The starting design was an antibody Fv, and modelling found no convincing way for it to sit on its target, a type II toxin-antitoxin system RelE/ParE family toxin from Phaeodactylibacter. All structures and binding effects here were computed rather than measured, and may be mistaken.

Target sequence: MVKKYKVRITPKARQDLSQIVQYLRRSESNTVATNVKRGIMEAIGRLETYPESHEAFKEISTEQVVFRRMLKWEYKIVYTVDKEELVVLVVKIYHSHQRQEEIIDELKS

Starting design: VH: QVQLQQPGSELVRPGASVKLSCKASGYTFTDSYVHWVKQRPGQGLEWIGNIFPGSDDINYNEKFKRKATLTVDTSSNTAYMELSSLTSEDSAVYFCTVRSFHYWGQGTSVTVSS VL: DVVMTQTPLSLPVSLGDQASISCRSSQSHQLFNILSKVHWYLQKPGQSPKLLIYKVSNRASGVPDRFSGSGSGTDFTLKISRVEAEDLGVYFCSQTFFTPVTFGGGTKLEIK

Predicted structure:
Amino acid sequence: MVKKYKVRITPKARQDLSQIVQYLRRSESNTVATNVKRGIMEAIGRLETYPESHEAFKEISTEQVVFRRMLKWEYKIVYTVDKEELVVLVVKIYHSHQRQEEIIDELKS
Amino acid sequence: QVQLQQPGSELVRPGASVKLSCKASGYTFTDSYVHWVKQRPGQGLEWIGNIFPGSDDINYNEKFKRKATLTVDTSSNTAYMELSSLTSEDSAVYFCTVRSFHYWGQGTSVTVSS
Amino acid sequence: DVVMTQTPLSLPVSLGDQASISCRSSQSHQLFNILSKVHWYLQKPGQSPKLLIYKVSNRASGVPDRFSGSGSGTDFTLKISRVEAEDLGVYFCSQTFFTPVTFGGGTKLEIK
């Protein structure tokens, strides 16, 4: 039987997405911004099944909590799986060109 | 109405094993972990482990890995915990609890005596 | 293992008093705040624990609004605004963020 998870997005990750969309609207177009938002949201939605299939983000993971990272285009989506409550919690969305140590420091604060 | 039925007591001899049952009703058995918790008089609550019915997801507290074995029977909505090599340290009340600790059985009092 | 330290061990009160019980975790639960899985239970004599508050501040079904929870990081508090006779018993906190799940040692709420 396949576990089905409820996917939730933190206020911080929603803010991340909003900033990405605003940047693309200014630097590209409304159409590009809309398409990127939809694609990221669709990728997040697929985490309702098999959320543990994506690579562990070892730098911030602990023995008790595993964070995972999924790629959609040039965007990385960081999330964790609450197996007790069957929830996937998206905690960060960032562009691949951002420095990894800055992302790690932010997630650990 | 979520209910967890546990036998009231078990009297067992040192060195033997006992298999405790927890029969669930009032919710979908395969939707949440079943947790097992030990309570000795004067010793607080200790988490033994959990099992997700209908999957291979079983987790043990390291302290209990060689003491407890968790299983389920999804056809009867029943979770089981087998305690092996019983000693006086195992005399306690054992609870099952589900739905993220929202619902608890009444507990089984296990007494280990010669 | 994460240690949950409750204070006080015994809390004598008069009916109608406010009561406050503290639970301190040996590890911070502030990795993203939203992962603070600290819970509170009441166990009356001869009964199983009953969940009162889950995830720091959410009241379980049927729990009166005189019970409230708060806290973050390592420090968590259960408050009872007006103690009633049915509130007497032993209160436990727990955390379910780190493995293994661990419980506080208990606080006995009793009449002076």

Numbering is sequential along each chain, and residues marked heavy or light belong to the antibody.

## Candidate 1: CDR-H3, L1 and L3

Heavy S100K, light K37Y and light T99S together were predicted to strengthen binding greatly, and this became the reference, the design that later mutations had to beat.

The Fv now had a defined pose. Heavy K100 formed a salt bridge with target D82 and lay against target E84 and E85, an acidic patch suited to a long, positive side chain. Light Y37 rested its ring on target V65, while light S99 hydrogen-bonded to target E63 and Q64. All three mutations looked useful, but their contributions could not be separated.

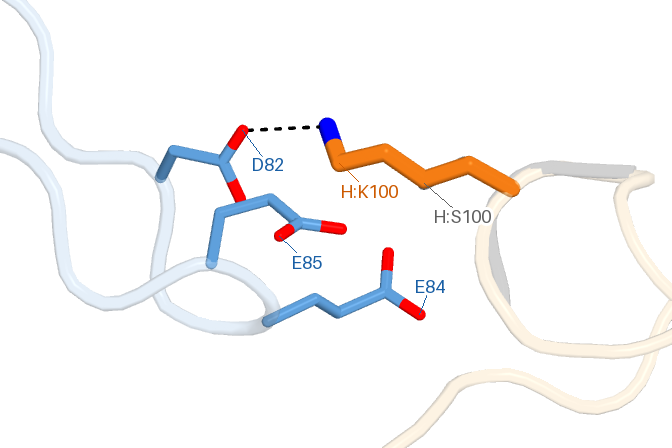
Heavy S100K beside target D82, E84 and E85, with the old binder laid onto the new pose, the old side chain gray, the new one orange and target residues blue. Dashes in these pictures mark polar contacts in a single prediction; the text goes by what most predictions agree on, which may be fewer bonds.

## Candidate 2: heavy Y33H

Heavy Y33H, in CDR-H1, left predicted binding about the same and was not kept. Tyrosine had leaned on target K83 and E84. Histidine retained the backbone hydrogen bond to target E84 and exchanged that packing for another hydrogen bond to it, apparently an even trade.

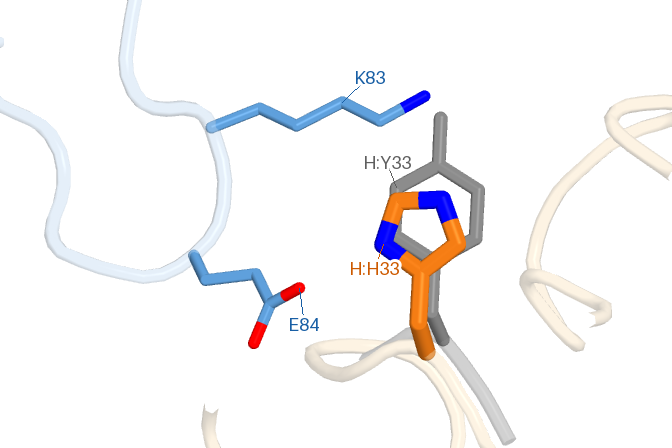
Heavy Y33H with target K83 and E84.

## Candidate 3: heavy F52W

Enlarging a CDR-H2 ring with heavy F52W made little predicted difference, so the reference stood. Phenylalanine had contacted target K83, and tryptophan also reached target E84. However, heavy Y33 lost its hold on target E84, and heavy K100 left target E85. The larger ring seemed to gain contact at its neighbours' expense.

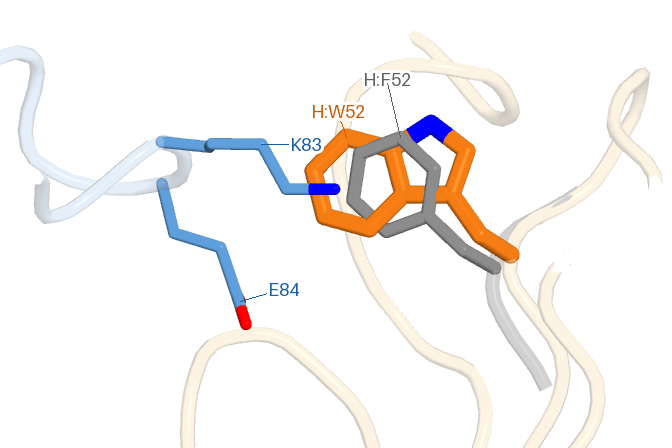
Heavy F52W next to target K83 and E84.

## Candidate 4: CDR-H3, L1 and L3

Combining heavy R99K, light F32R and light F98P was predicted to weaken binding severely, and no reliable pose remained.

In the reference, light F32 sat against a hydrophobic patch of target I60, F67, V91 and L107, probably a poor home for arginine. Heavy R99 only grazed target E84, as light F98 did target T62 and Q64, although proline could have distorted CDR-L3. No single culprit was established, and all three were dropped.

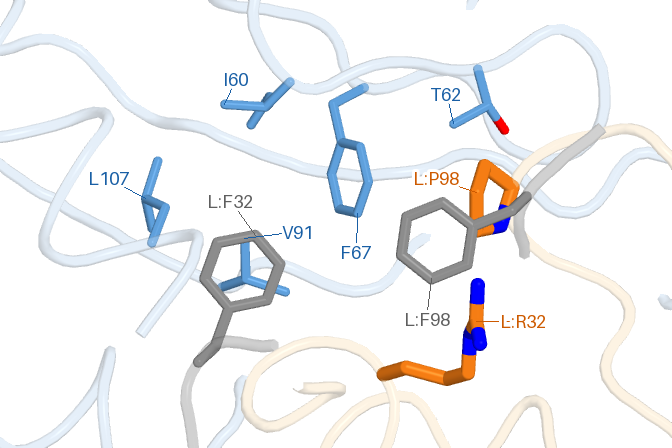
Light F32R and F98P, laid onto the earlier pose, with target I60, T62, F67, V91 and L107.

## Candidate 5: CDR-H2 and L1

With heavy F52Y, light L31F and light I34P, predicted binding hardly moved, and none was kept. Heavy Y52 contacted target K83 as phenylalanine had. Light L31 had touched target F67, and its larger replacement added target I60, L107 and K108. Meanwhile, light I34P gave up packing on target T10 for a faint touch of target L89. Gains and losses may have cancelled.

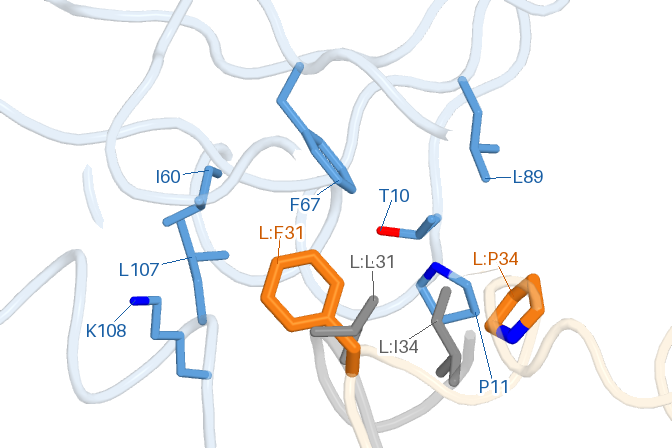
Light L31F and I34P among target T10, I60, F67, L89, L107 and K108.

## Candidate 6: CDR-H1 and L3

Heavy Y33D, light F97L and light V101M were predicted to weaken binding sharply and were discarded. The Fv could no longer be placed with confidence.

Each mutation replaced an interface residue: heavy Y33 had covered target K83 and E84, light F97 target T62, V65 and F67, and light V101 target Q64. Removing two rings while putting a negative charge beside target E84 was plausibly too much.

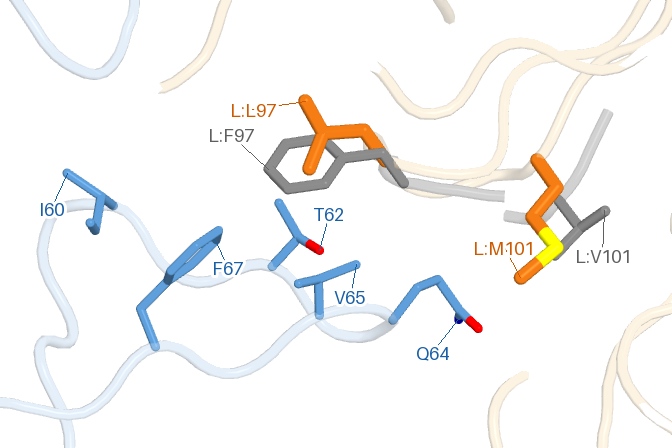
Light F97L and V101M with target I60, T62, Q64, V65 and F67.

## Candidate 7: CDR-H3, L1 and L3

Far weaker binding was predicted for heavy R99Y with light L31R and light S99H, so the reference stayed. With no dependable pose, only the old contacts offered clues. Arginine brought charge where light L31 had met target F67, and histidine may have been too bulky where light S99 had bonded to target E63 and Q64. Heavy R99 had little contact to lose, though an indirect effect remained possible.

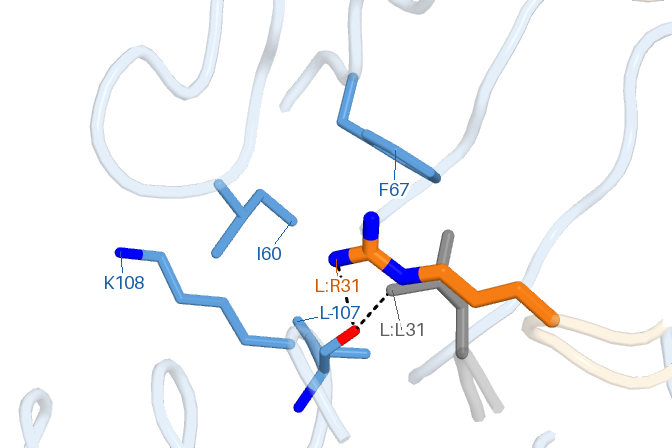
Light L31R near target I60, F67, L107 and K108.

## Candidate 8: light V101I

Light V101I was predicted to leave binding essentially unchanged and was not adopted. Valine and isoleucine both rested against target Q64, so this CDR-L3 position apparently had room for an extra carbon but little use for it.

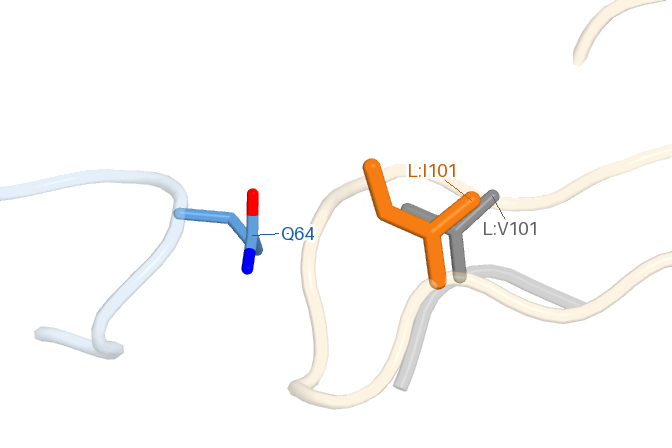
Light V101I against target Q64.

## Candidate 9: CDR-H3, L2 and L3

Heavy R99H, light K55H and light F97L were together predicted to weaken binding and were set aside.

Heavy H99 still only brushed target E84, and light position 55 had no stable contact either way. Light L97 kept the backbone hydrogen bond to target T62 and contact with target V65, but lost the ring's packing on target T62 and F67. That loss was the most visible explanation, though it was not isolated. New contacts from light H29 to target K108 and light L31 to target L107 did not rescue the candidate.

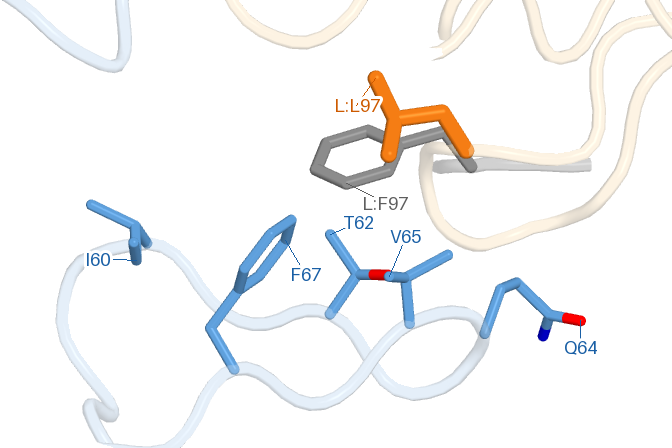
Light F97L beside target I60, T62, Q64, V65 and F67.

## Candidate 10: heavy S32P

On its own, heavy S32P in CDR-H1 was predicted to strengthen binding greatly, giving a new reference.

The local contacts did not explain this, since serine had hydrogen-bonded to target E84 and proline scarcely reached it. Elsewhere, heavy Y33 gained a hydrogen bond to target K83, light Q30 gained one to target K12, and light H29 met target K108. Heavy D31 lost its salt bridge with target K3, and light F32 came away from target V91 and L107. Changes across both chains suggested that the whole interface had resettled.

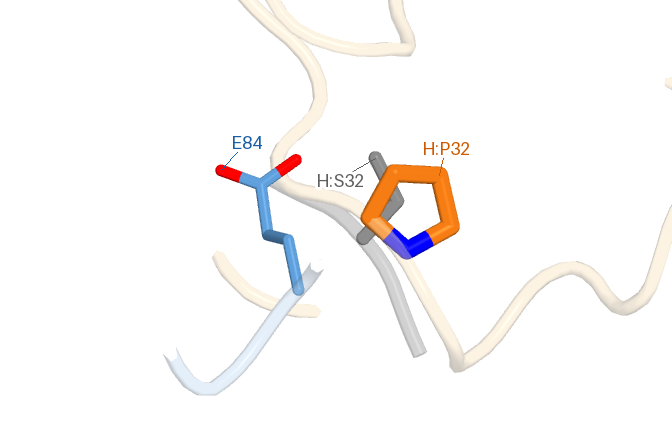
Heavy S32P next to target E84.

## Candidate 11: heavy P32K

Heavy P32K was predicted to weaken binding, so proline stayed. Lysine made more contact than proline had, lying against target E84, hydrogen-bonding to its backbone and forming a salt bridge with target E85. Heavy D31 also recovered its bridge to target K3.

However, packing was lost between heavy W47 and target Q64, heavy K100 and target E85, and light H29 and target K108. The new lysine may have competed with heavy K100 for the acidic patch.

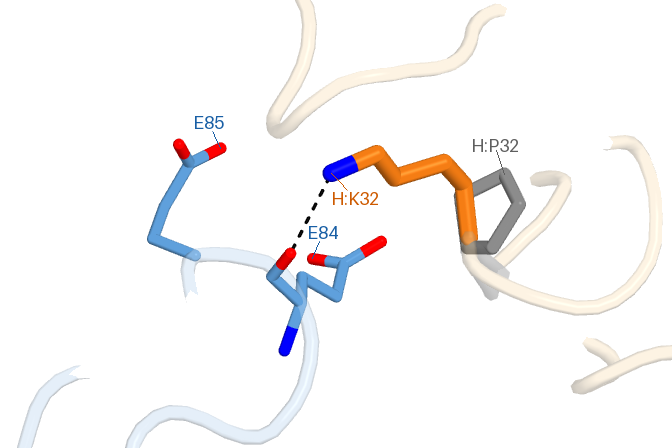
Heavy P32K with target E84 and E85.

## Candidate 12: light H29N

The CDR-L1 mutation light H29N was predicted to strengthen binding and joined the reference. Histidine had contacted target K108 and S109, whereas the smaller asparagine kept only the former.

Light L35 gained contact with target V65, and light S99 moved its hydrogen bond with target E63 onto the backbone. Heavy K100 lost contact with target E85, as did light I34 with target K12. A smaller residue may have let the loop settle better, but the contacts gave no clear cause.

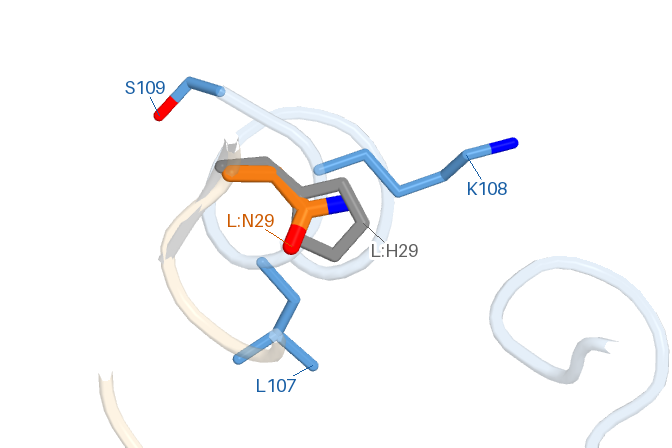
Light H29N beside target L107, K108 and S109.

## Candidate 13: CDR-H1 and L1

Predicted binding weakened with heavy D31K, light N29W and light Q30R, and the reference held.

Heavy position 31 remained peripheral, while light W29 reached beyond target K108 to target I60 and T62. Light R30 kept glutamine's backbone pairing with target L107 and formed a salt bridge with target E106, but also approached the positive target K12. That repulsion, or the loss of heavy Y33's backbone hydrogen bond to target E84, may have outweighed the added contacts.

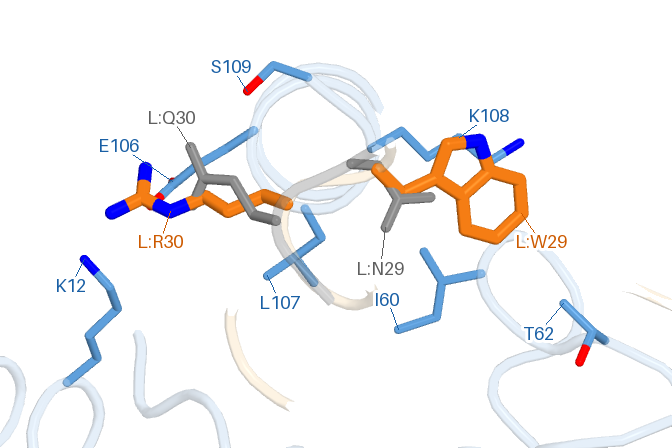
Light Q30R and N29W among target K12, I60, T62, E106, L107 and K108.

## Candidate 14: heavy H102R

No real change in binding was predicted for heavy H102R, which was not kept. Neither residue at this CDR-H3 position engaged the target consistently, so the added charge presumably had no partner.

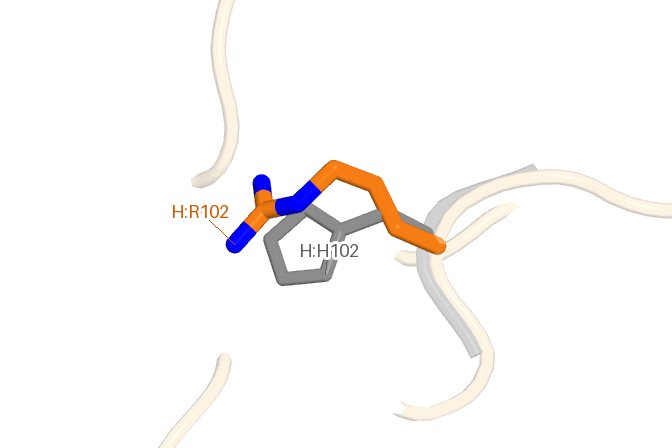
Heavy H102R, with no target residue close enough to draw.

## Candidate 15: heavy P32S

Restoring serine with heavy P32S left predicted binding about level, and the reference kept proline. Serine regained the hydrogen bond to target E84 that proline lacked, while heavy Y33 lost its bond to target K83. The large gain in candidate 10 therefore did not reverse. Proline's benefit may have depended on the background, which now included light N29, or may have been overestimated.

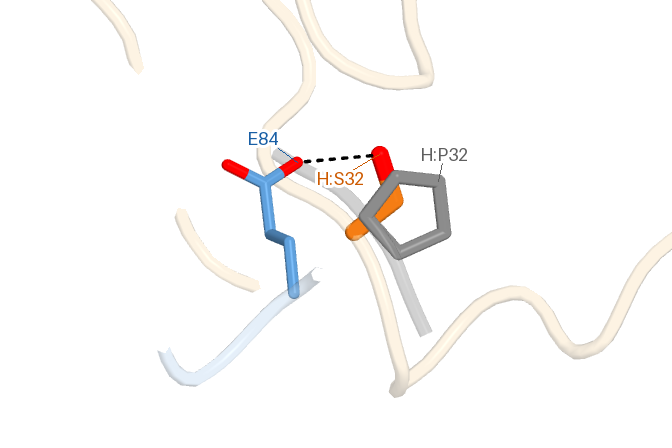
Heavy P32S next to target E84.

## Candidate 16: light F98L

Light F98L was predicted to weaken binding and was rejected. Both side chains merely skimmed target T62 and Q64, so direct contact did not explain the result. Light L35 lost target F67, light S99 exchanged its bond to the target E63 backbone for bonds to target E63 and Q64, and heavy K100 regained target E85. The ring may have helped position the surrounding loops.

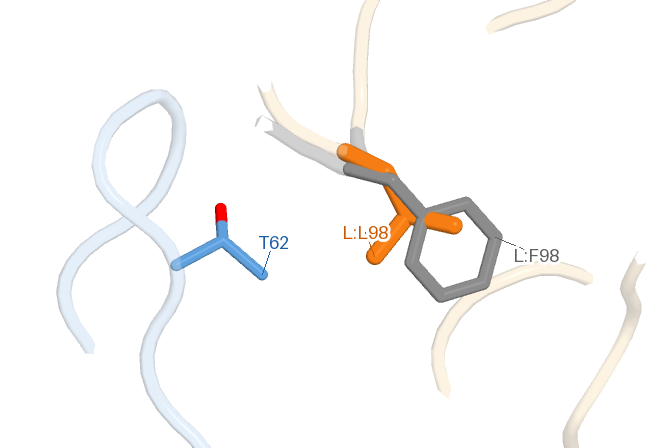
Light F98L near target T62.

## The resulting design

Candidate 12 was the best overall, with predicted binding far stronger than the start and a confidently modelled interface. It carried heavy S32P and S100K, plus light H29N, K37Y and T99S.

Final design: VH: QVQLQQPGSELVRPGASVKLSCKASGYTFTDPYVHWVKQRPGQGLEWIGNIFPGSDDINYNEKFKRKATLTVDTSSNTAYMELSSLTSEDSAVYFCTVRKFHYWGQGTSVTVSS VL: DVVMTQTPLSLPVSLGDQASISCRSSQSNQLFNILSYVHWYLQKPGQSPKLLIYKVSNRASGVPDRFSGSGSGTDFTLKISRVEAEDLGVYFCSQTFFSPVTFGGGTKLEIK

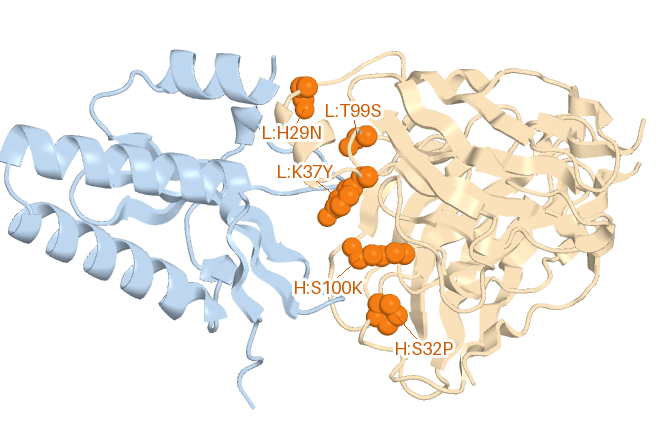
The whole final complex, with the target pale blue, the binder pale orange and side chains that differ from the start as orange spheres.

## What this target wanted

Around target D82 to E84, the predictions favored matched charges flanked by rings. Heavy K100 paired with target D82 and heavy D57 with target K83, while heavy Y33 and F52 packed alongside. Other rings at those two positions were tolerated without benefit.

Across target I60, V65, F67 and L107, they favored hydrophobic or aromatic side chains, supplied by light L31, L35, Y37 and F97. The target loop at E63 and Q64 took a small polar residue, light S99, with packing from light V101 and framework residue heavy W47. Near the target's C terminus, the neutral amides of light N29 and Q30 fared well, with light Q30 and L31 bonding backbone to backbone with target L107.

The predictions went against lysine at heavy position 32 and leucine in place of light F98. Less certainly, because these mutations came in groups, they disfavored arginine at light positions 30 to 32, aspartate at heavy 33, bulk at light 99 and loss of the light F97 ring. Extra salt bridges and larger side chains brought no predicted gain when existing contacts were lost along the way.